Target, a transcriptional repressor from Chloroflexota: MSCEGDLAEELRELGFRVTPQRRVILHILLHANTHLTPTQVYEQAHEALPGLTETTVYRTLEFLAQAGLAQIAFSGNSKRAYEISDHDHHHLICQKCGKGIEIPHAKLEALFADLEASANFQLTHNHITFLGLCPACQAD

Starting antibody Fv, with VH and VL each numbered sequentially: VH: QVQLVQSGAEVKKPGASVKVSCKASGYTSTDNALHWVRQAPGQGLEWMGYIFLDDGETKYNEKFKGKATMTSDTSASTAYMELSSLRSDDTAVYYCARYDVDSVVGFHYWGQGTTVTVSS VL: DIVMTQSPSTLSASVGDRVTITCKASQSIRRQLAWYQQKPGKAPKLLISDASSLESGVPSRFSGSGSGTEFTLTISSLQPDDFATYFCQQYRTGPFTFGQGTKLEIK

This is the structural model for those sequences.
């Protein structure tokens, strides 16, 4: 609840209104244990705001990402997904059961440096979700 | 066409006050604020604060509290900024600016600027 | 307040050159950085938001990169219209501070 209030204040500080749809979508992202696709966000938000369209949810998620309150991830089927912004970590997600582990950015620094050096790229915005099978799902 | 049209240049003596206006037309969303930014001669840009045109809610850069007072006239889609107790270091171009309503954080729309010159 | 430091303060270059302008933040601003172009007597023009997202209508020779505390604006092949002053701006935490500017001059 206080974390949701802090996010709403970040929008206000930028000079944006905290509309009902923005508040509901932030609430959904804040309390998710994983990243969510626009369809998954819509399914929850529609219950709170019956007039809300999936197109509006997508636009709101993109807006929140550009404002720095959410960040973009990709799910196992390369679908675009969203989570509350936390630039200090990445994710390991089990494709079968959805179990997730956070990876500190520091664990990936050597990988990013190697990619920059070998590809002659300057990497800019990277929030990575690694997909695989947790120990339980590997055992069947 | 979206426009922010500001009032004309002002020349003032120290100790006076000035009121700059910014009229928004062609676009009247209430979901984002109108911001004020100043630029002293030969210098960079400073964010001064914002105001929502529909209800007059404001946020000030602490540096300008007591110097600037922002108000609005909702029916005219116009923001005002009054600068009080003018000093020579208040000489600057004052801009109003807004984000694009739909998806971009960054000042996409700018007024033409209002030059305020404070000299004895 | 978050201090934004641009370098260089002045840059001389010729048409066709590749130029890079750097902006450093005194603390992490994630990706919440914008770049503006300003010509004499004119209001600033937004070029880039979200560190690297190019505004509609801005030529593709402009690009932005960086995150955290260090950011760059690159112009891959200068055109005559590009000689101007460039500002970065953070919008992570109020007050939303600007860099001091980089004046790009014709050599």

All structures and binding changes below are computed predictions, not laboratory measurements.

## Design 1

The predicted consequence of VH D54Y for complex formation is a loss. In CDR-H2, VH Asp54 forms a salt bridge with target Arg17. Tyrosine rests against that arginine and hydrogen bonds to target Arg12, but it is uncharged, and neighboring VH Asp55 also loses its bridge to target Arg17. Charge pairing appears more valuable here than aromatic contact. The starting Fv remains the parent.

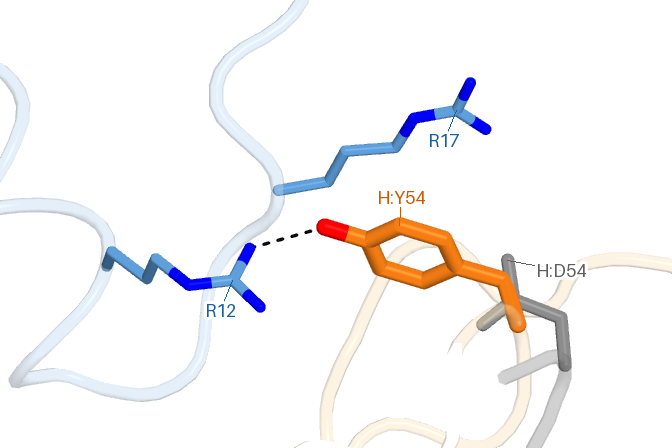
VH D54Y near target Arg12 and Arg17, with the parent laid onto the new pose (old side chain gray, new orange, target blue). These views use one predicted model apiece and draw its polar contacts as dashes; a bond that most other predictions lack is treated as absent in the text.

## Design 2

VH N32D + S103R + V104A is expected to strengthen binding. In CDR-H1, VH Asp32 keeps the contact with target Phe16 and adds a salt bridge to target Arg22. In CDR-H3, VH Val104 only grazes target Gln66, whereas alanine nestles among target Phe16, Phe63, Gln66 and Ala67 and hydrogen bonds to the glutamine through its backbone. VH Arg103 makes only glancing contacts. The new charge pair and closer fit may both help, although their effects are not separated. This design becomes the parent.

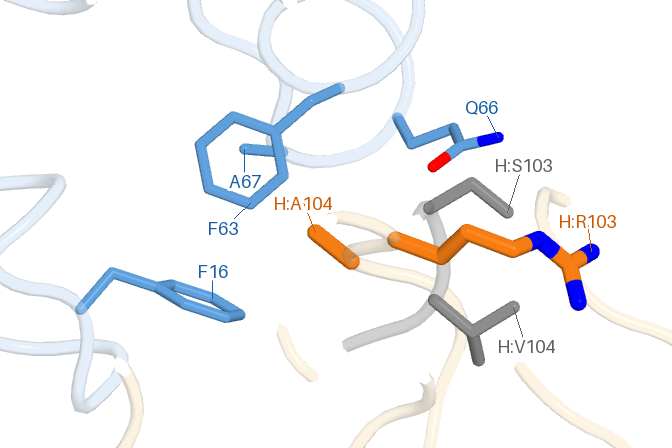
VH V104A + S103R near target Phe16, Phe63, Gln66 and Ala67.

## Design 3

Compared with the parent, the binder carrying VH F52D + VH E57Y + VL Q32T shows a large loss of predicted affinity. In the parent, VH Phe52 covers target Gly15 through Arg17, VH Glu57 pairs with target Arg12 and Arg17, and VL Gln32 hydrogen bonds to the backbone of target Ala67. The variant cannot be placed reliably on the target. Removing both a ring and a well-placed acid from CDR-H2 is a plausible cause, but no single replacement can be blamed.

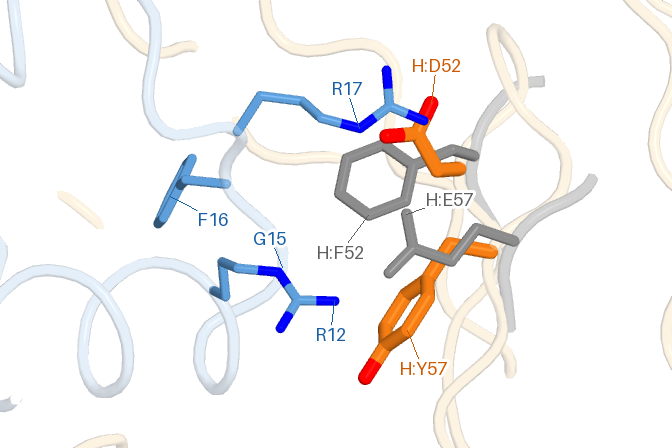
VH F52D + E57Y laid onto the parent's pose, near target Arg12, Gly15, Phe16 and Arg17.

## Design 4

The computed effect of VH D31W + A104Y is unfavorable for binding. VH Trp31 loses the aspartate's main-chain hydrogen bond with target Arg17 and its contact with target Thr19. VH Tyr104 merely brushes target Gln66, giving up the close fit of alanine, which suggests that this site has little room for a ring. Neither replacement is kept.

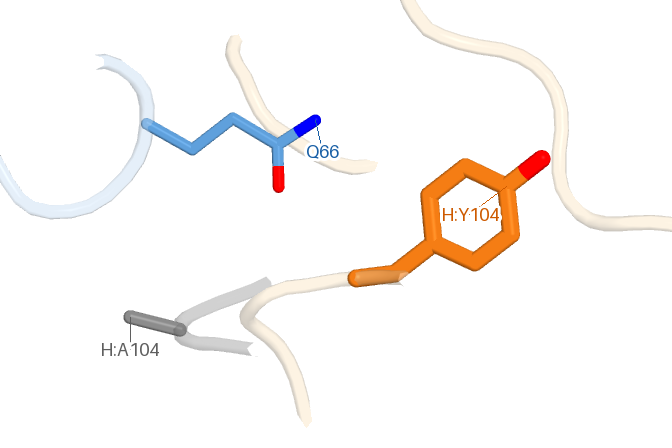
VH A104Y near target Gln66, with the parent laid onto the new pose.

## Design 5

For VH A33Y + Y99L, the predicted result is a large loss in complex formation. VH Ala33 in CDR-H1 lies against target Gly15, their backbones hydrogen bonded, while VH Tyr99 in CDR-H3 contacts target Phe16. No dependable binding geometry emerges for the variant. Tyrosine may be too bulky for so close a backbone approach, although the leucine could also contribute.

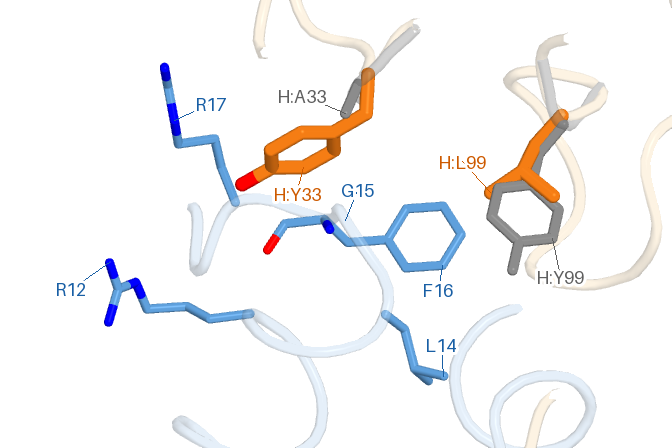
VH A33Y + Y99L laid onto the parent's pose, near target Arg12 and Leu14 through Arg17.

## Design 6

VH V105G is predicted to strengthen binding. Valine at this CDR-H3 position contacts target Gln66, whereas glycine has no lasting contact. Elsewhere, VH Tyr50 and Phe52 gain contacts with target Glu13 and Arg12, respectively, and VH Asp32 takes over from VH Asp31 in bonding to the target Arg17 backbone. A smaller, more flexible residue may let the neighboring loops settle closer. This design becomes the parent.

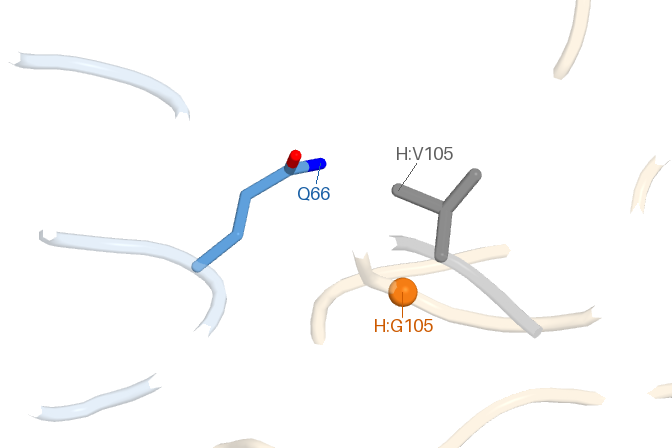
VH V105G near target Gln66.

## Design 7

Relative to the parent, the VH T30N binder shows essentially no change in predicted affinity. Threonine in CDR-H1 skims target Arg22, while the asparagine's backbone hydrogen bonds to target Arg17. VH Asp31 gains hydrogen bonds to both arginines as VH Asp32 loses its links to them, so gains and losses seem to cancel. The parent is retained.

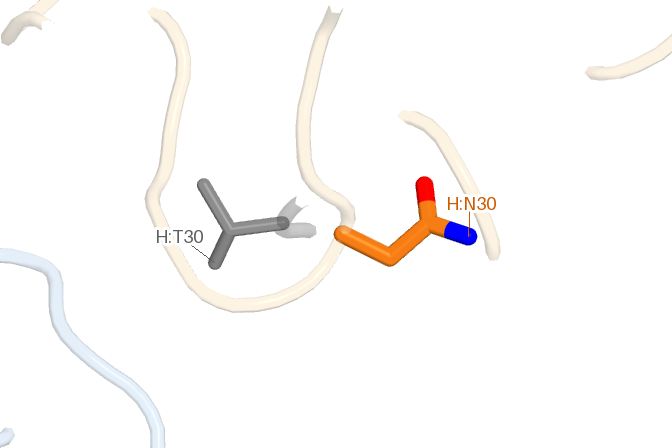
VH T30N, with the parent laid onto the new pose and no target residue near enough to draw.

## Design 8

The modelled effect of VL T93S is neutral for binding. This CDR-L3 threonine has no persistent target contact, and serine only just reaches target Leu14. A salt bridge between VH Lys59 and target Glu13 disappears without evident cost. The position appears peripheral, and serine is not adopted.

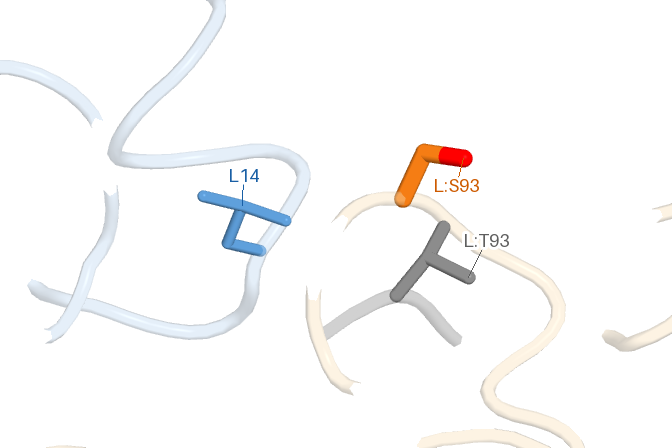
VL T93S near target Leu14.

## Design 9

VH R103A makes no appreciable difference to predicted complex formation. Arginine and alanine both make marginal contact with target Phe16, Phe63 and Gln66. The long, charged side chain therefore seems dispensable, suggesting that the gain in design 2 comes from one or both of its other replacements. The parent keeps arginine.

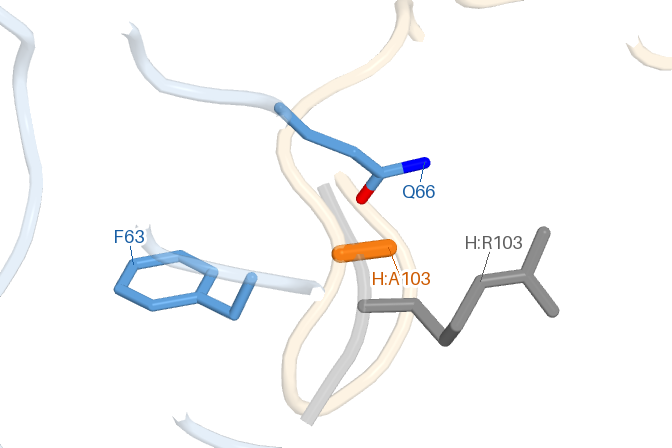
VH R103A near target Phe63 and Gln66.

## Design 10

VH D102I is expected to weaken binding greatly. In CDR-H3, VH Asp102 bridges target Arg22 and Arg59. Isoleucine can pair with neither and only grazes target Phe63. VL Asp50 also loses its hold on target Gln66, and new contacts, including a salt bridge from VL Arg30 to target Glu10, do not compensate. This single replacement suggests that the basic patch needs an acidic partner.

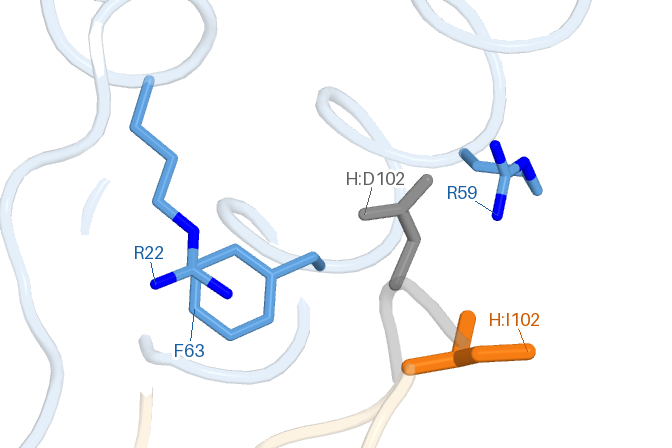
VH D102I near target Arg22, Arg59 and Phe63.

## Design 11

Against the parent, the binder with VH Y50T + VH D102T + VL R92K shows a large drop in computed affinity. VH Tyr50 in CDR-H2 hydrogen bonds to the backbone of target Arg12 and Glu13, which threonine is probably too short to reach. VH Thr102 lacks the charge for the aspartate's salt bridges, while the replaced VL Arg92 has only faint contact with target Glu10 and Leu14. The variant's placement is uncertain, so these explanations rest on the parent's contacts.

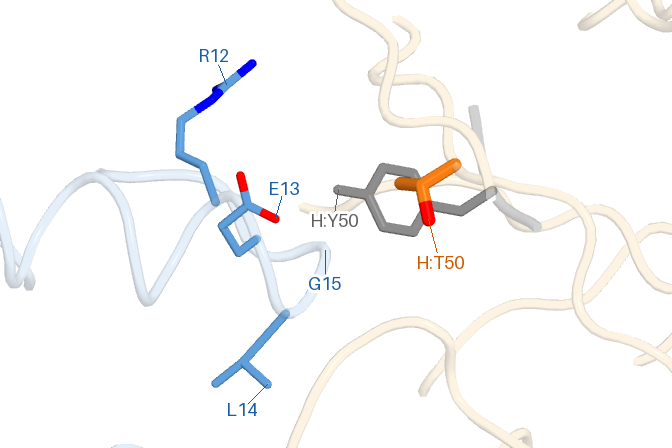
VH Y50T near target Arg12, Glu13, Leu14 and Gly15.

## Design 12

The predicted effect of VH E57D + VH R103S + VL R30E is neutral for binding. VH Asp57 preserves the salt bridge to target Arg12, and VH Ser103 adds a hydrogen bond to target Gln66. In CDR-L1, VL Glu30 lies against target His87 as arginine does and also hydrogen bonds to it. A shorter acid and a charge reversal thus appear tolerated together, but nothing is carried forward.

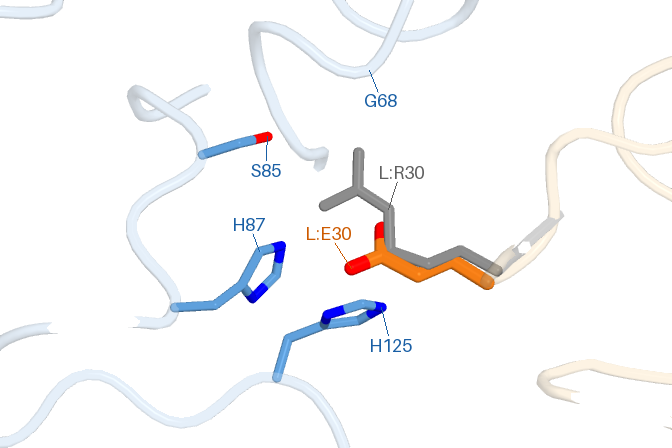
VL R30E near target Gly68, Ser85, His87 and His125.

## Design 13

The computed consequence of VH D32G + R103S is a loss in complex formation. Glycine gives up the aspartate's salt bridge to target Arg22 and hydrogen bond to the target Arg17 backbone, and scarcely meets target Gly15 and Phe16. VH Ser103 again hydrogen bonds to target Gln66. Because that serine is tolerated in design 12, the missing aspartate is the likelier cause.

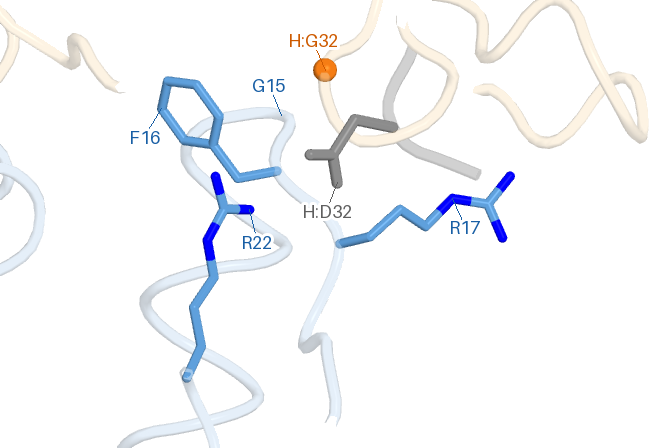
VH D32G near target Gly15, Phe16, Arg17 and Arg22.

## Design 14

VH Y99L + VL D50H is predicted to weaken binding. Leucine maintains the tyrosine's contact with target Phe16. In CDR-L2, histidine stays against target Gln66 but loses the aspartate's hydrogen bond to it. The contacts gained in design 6 also disappear, although VH Glu57 gains a bridge to target Arg17. Either replacement could be responsible, and the parent stands.

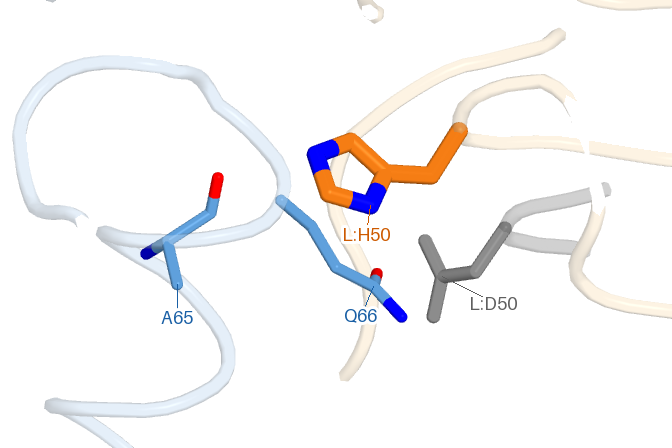
VL D50H near target Ala65 and Gln66.

## Design 15

Compared with the parent, the binder carrying VH L53P + Y99T shows a gain in predicted affinity. Neither leucine nor proline at VH position 53 steadily touches the target, and VH Thr99 contacts target Phe16 as tyrosine does. VH Asp55 loses its bridge to target Arg17, and VL Arg30 its contact with target His87. The contacts do not explain the gain, though proline might stiffen CDR-H2. This design becomes the parent.

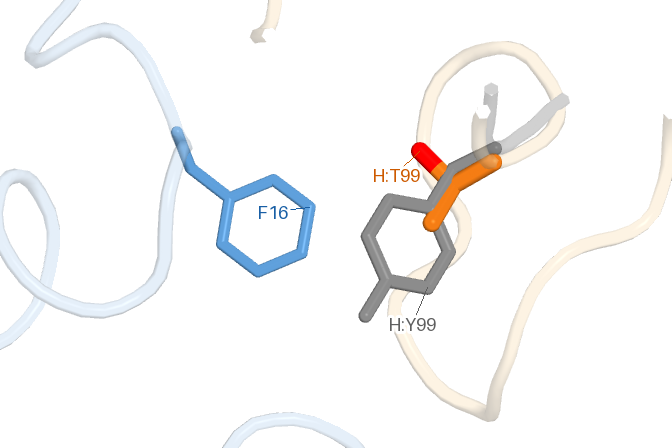
VH Y99T near target Phe16.

## Design 16

The modelled effect of VH D31K is neutral for binding. Aspartate makes slight contact with target Arg17, and lysine lies more fully against it. Tolerance of a charge reversal beside an arginine suggests that this side chain contributes little. The parent is retained.

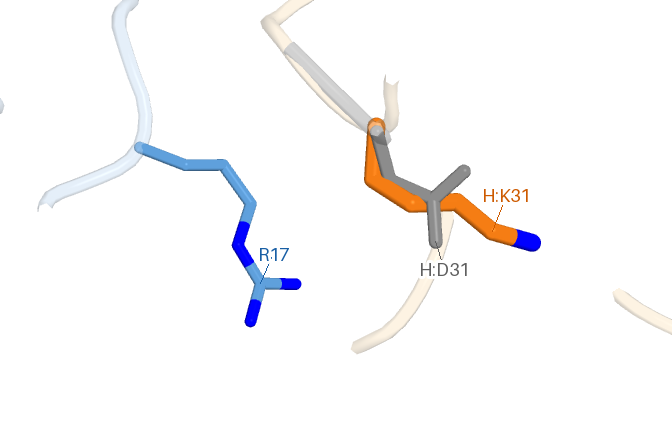
VH D31K near target Arg17.

## Overall result

The best design is design 15, which carries VH N32D + L53P + Y99T + S103R + V104A + V105G and an unchanged VL. It is predicted to bind far better than the starting Fv, through a confidently modelled interface.

Final sequence: VH: QVQLVQSGAEVKKPGASVKVSCKASGYTSTDDALHWVRQAPGQGLEWMGYIFPDDGETKYNEKFKGKATMTSDTSASTAYMELSSLRSDDTAVYYCARTDVDRAGGFHYWGQGTTVTVSS VL: DIVMTQSPSTLSASVGDRVTITCKASQSIRRQLAWYQQKPGKAPKLLISDASSLESGVPSRFSGSGSGTEFTLTISSLQPDDFATYFCQQYRTGPFTFGQGTKLEIK

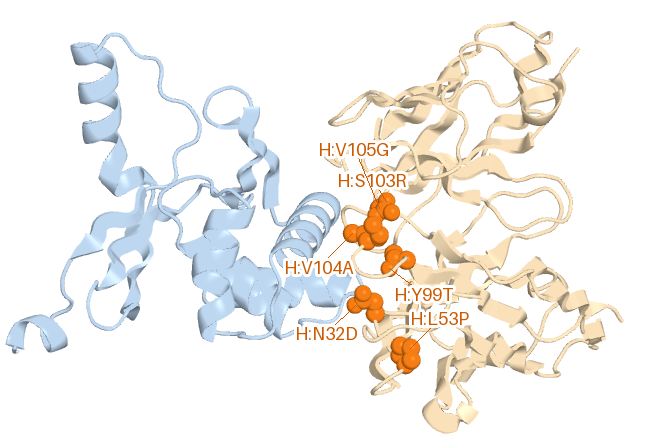
The final complex, with the target pale blue, the binder pale orange and side chains that differ from the start as orange spheres.

## What the target wants

The predictions favor acids facing the target's arginines: VH Asp32 and Asp102 for target Arg22, VH Asp54 for target Arg17, and VH Asp55 and an acid at VH 57 for target Arg12. They also favor keeping aromatic VH Tyr50 and Phe52 along target residues 12 to 17. Small residues suit the close approaches, with VH Ala33 at target Gly15, VH Ala104 near target Phe16 and Phe63, and VH Gly105 adjoining it. Threonine at VH 99 is favored together with proline at VH 53, while polar VL Gln32 and Asp50 meet target Gln66.

VH 30, 31 and 103 and VL 30 and 93 accept some variation without predicted benefit. The predictions argue against removing the paired acids, most clearly at VH 102. Less directly, through combined replacements, they also disfavor stripping the rings from VH 50 and 52 or placing bulky rings at VH 33 and 104.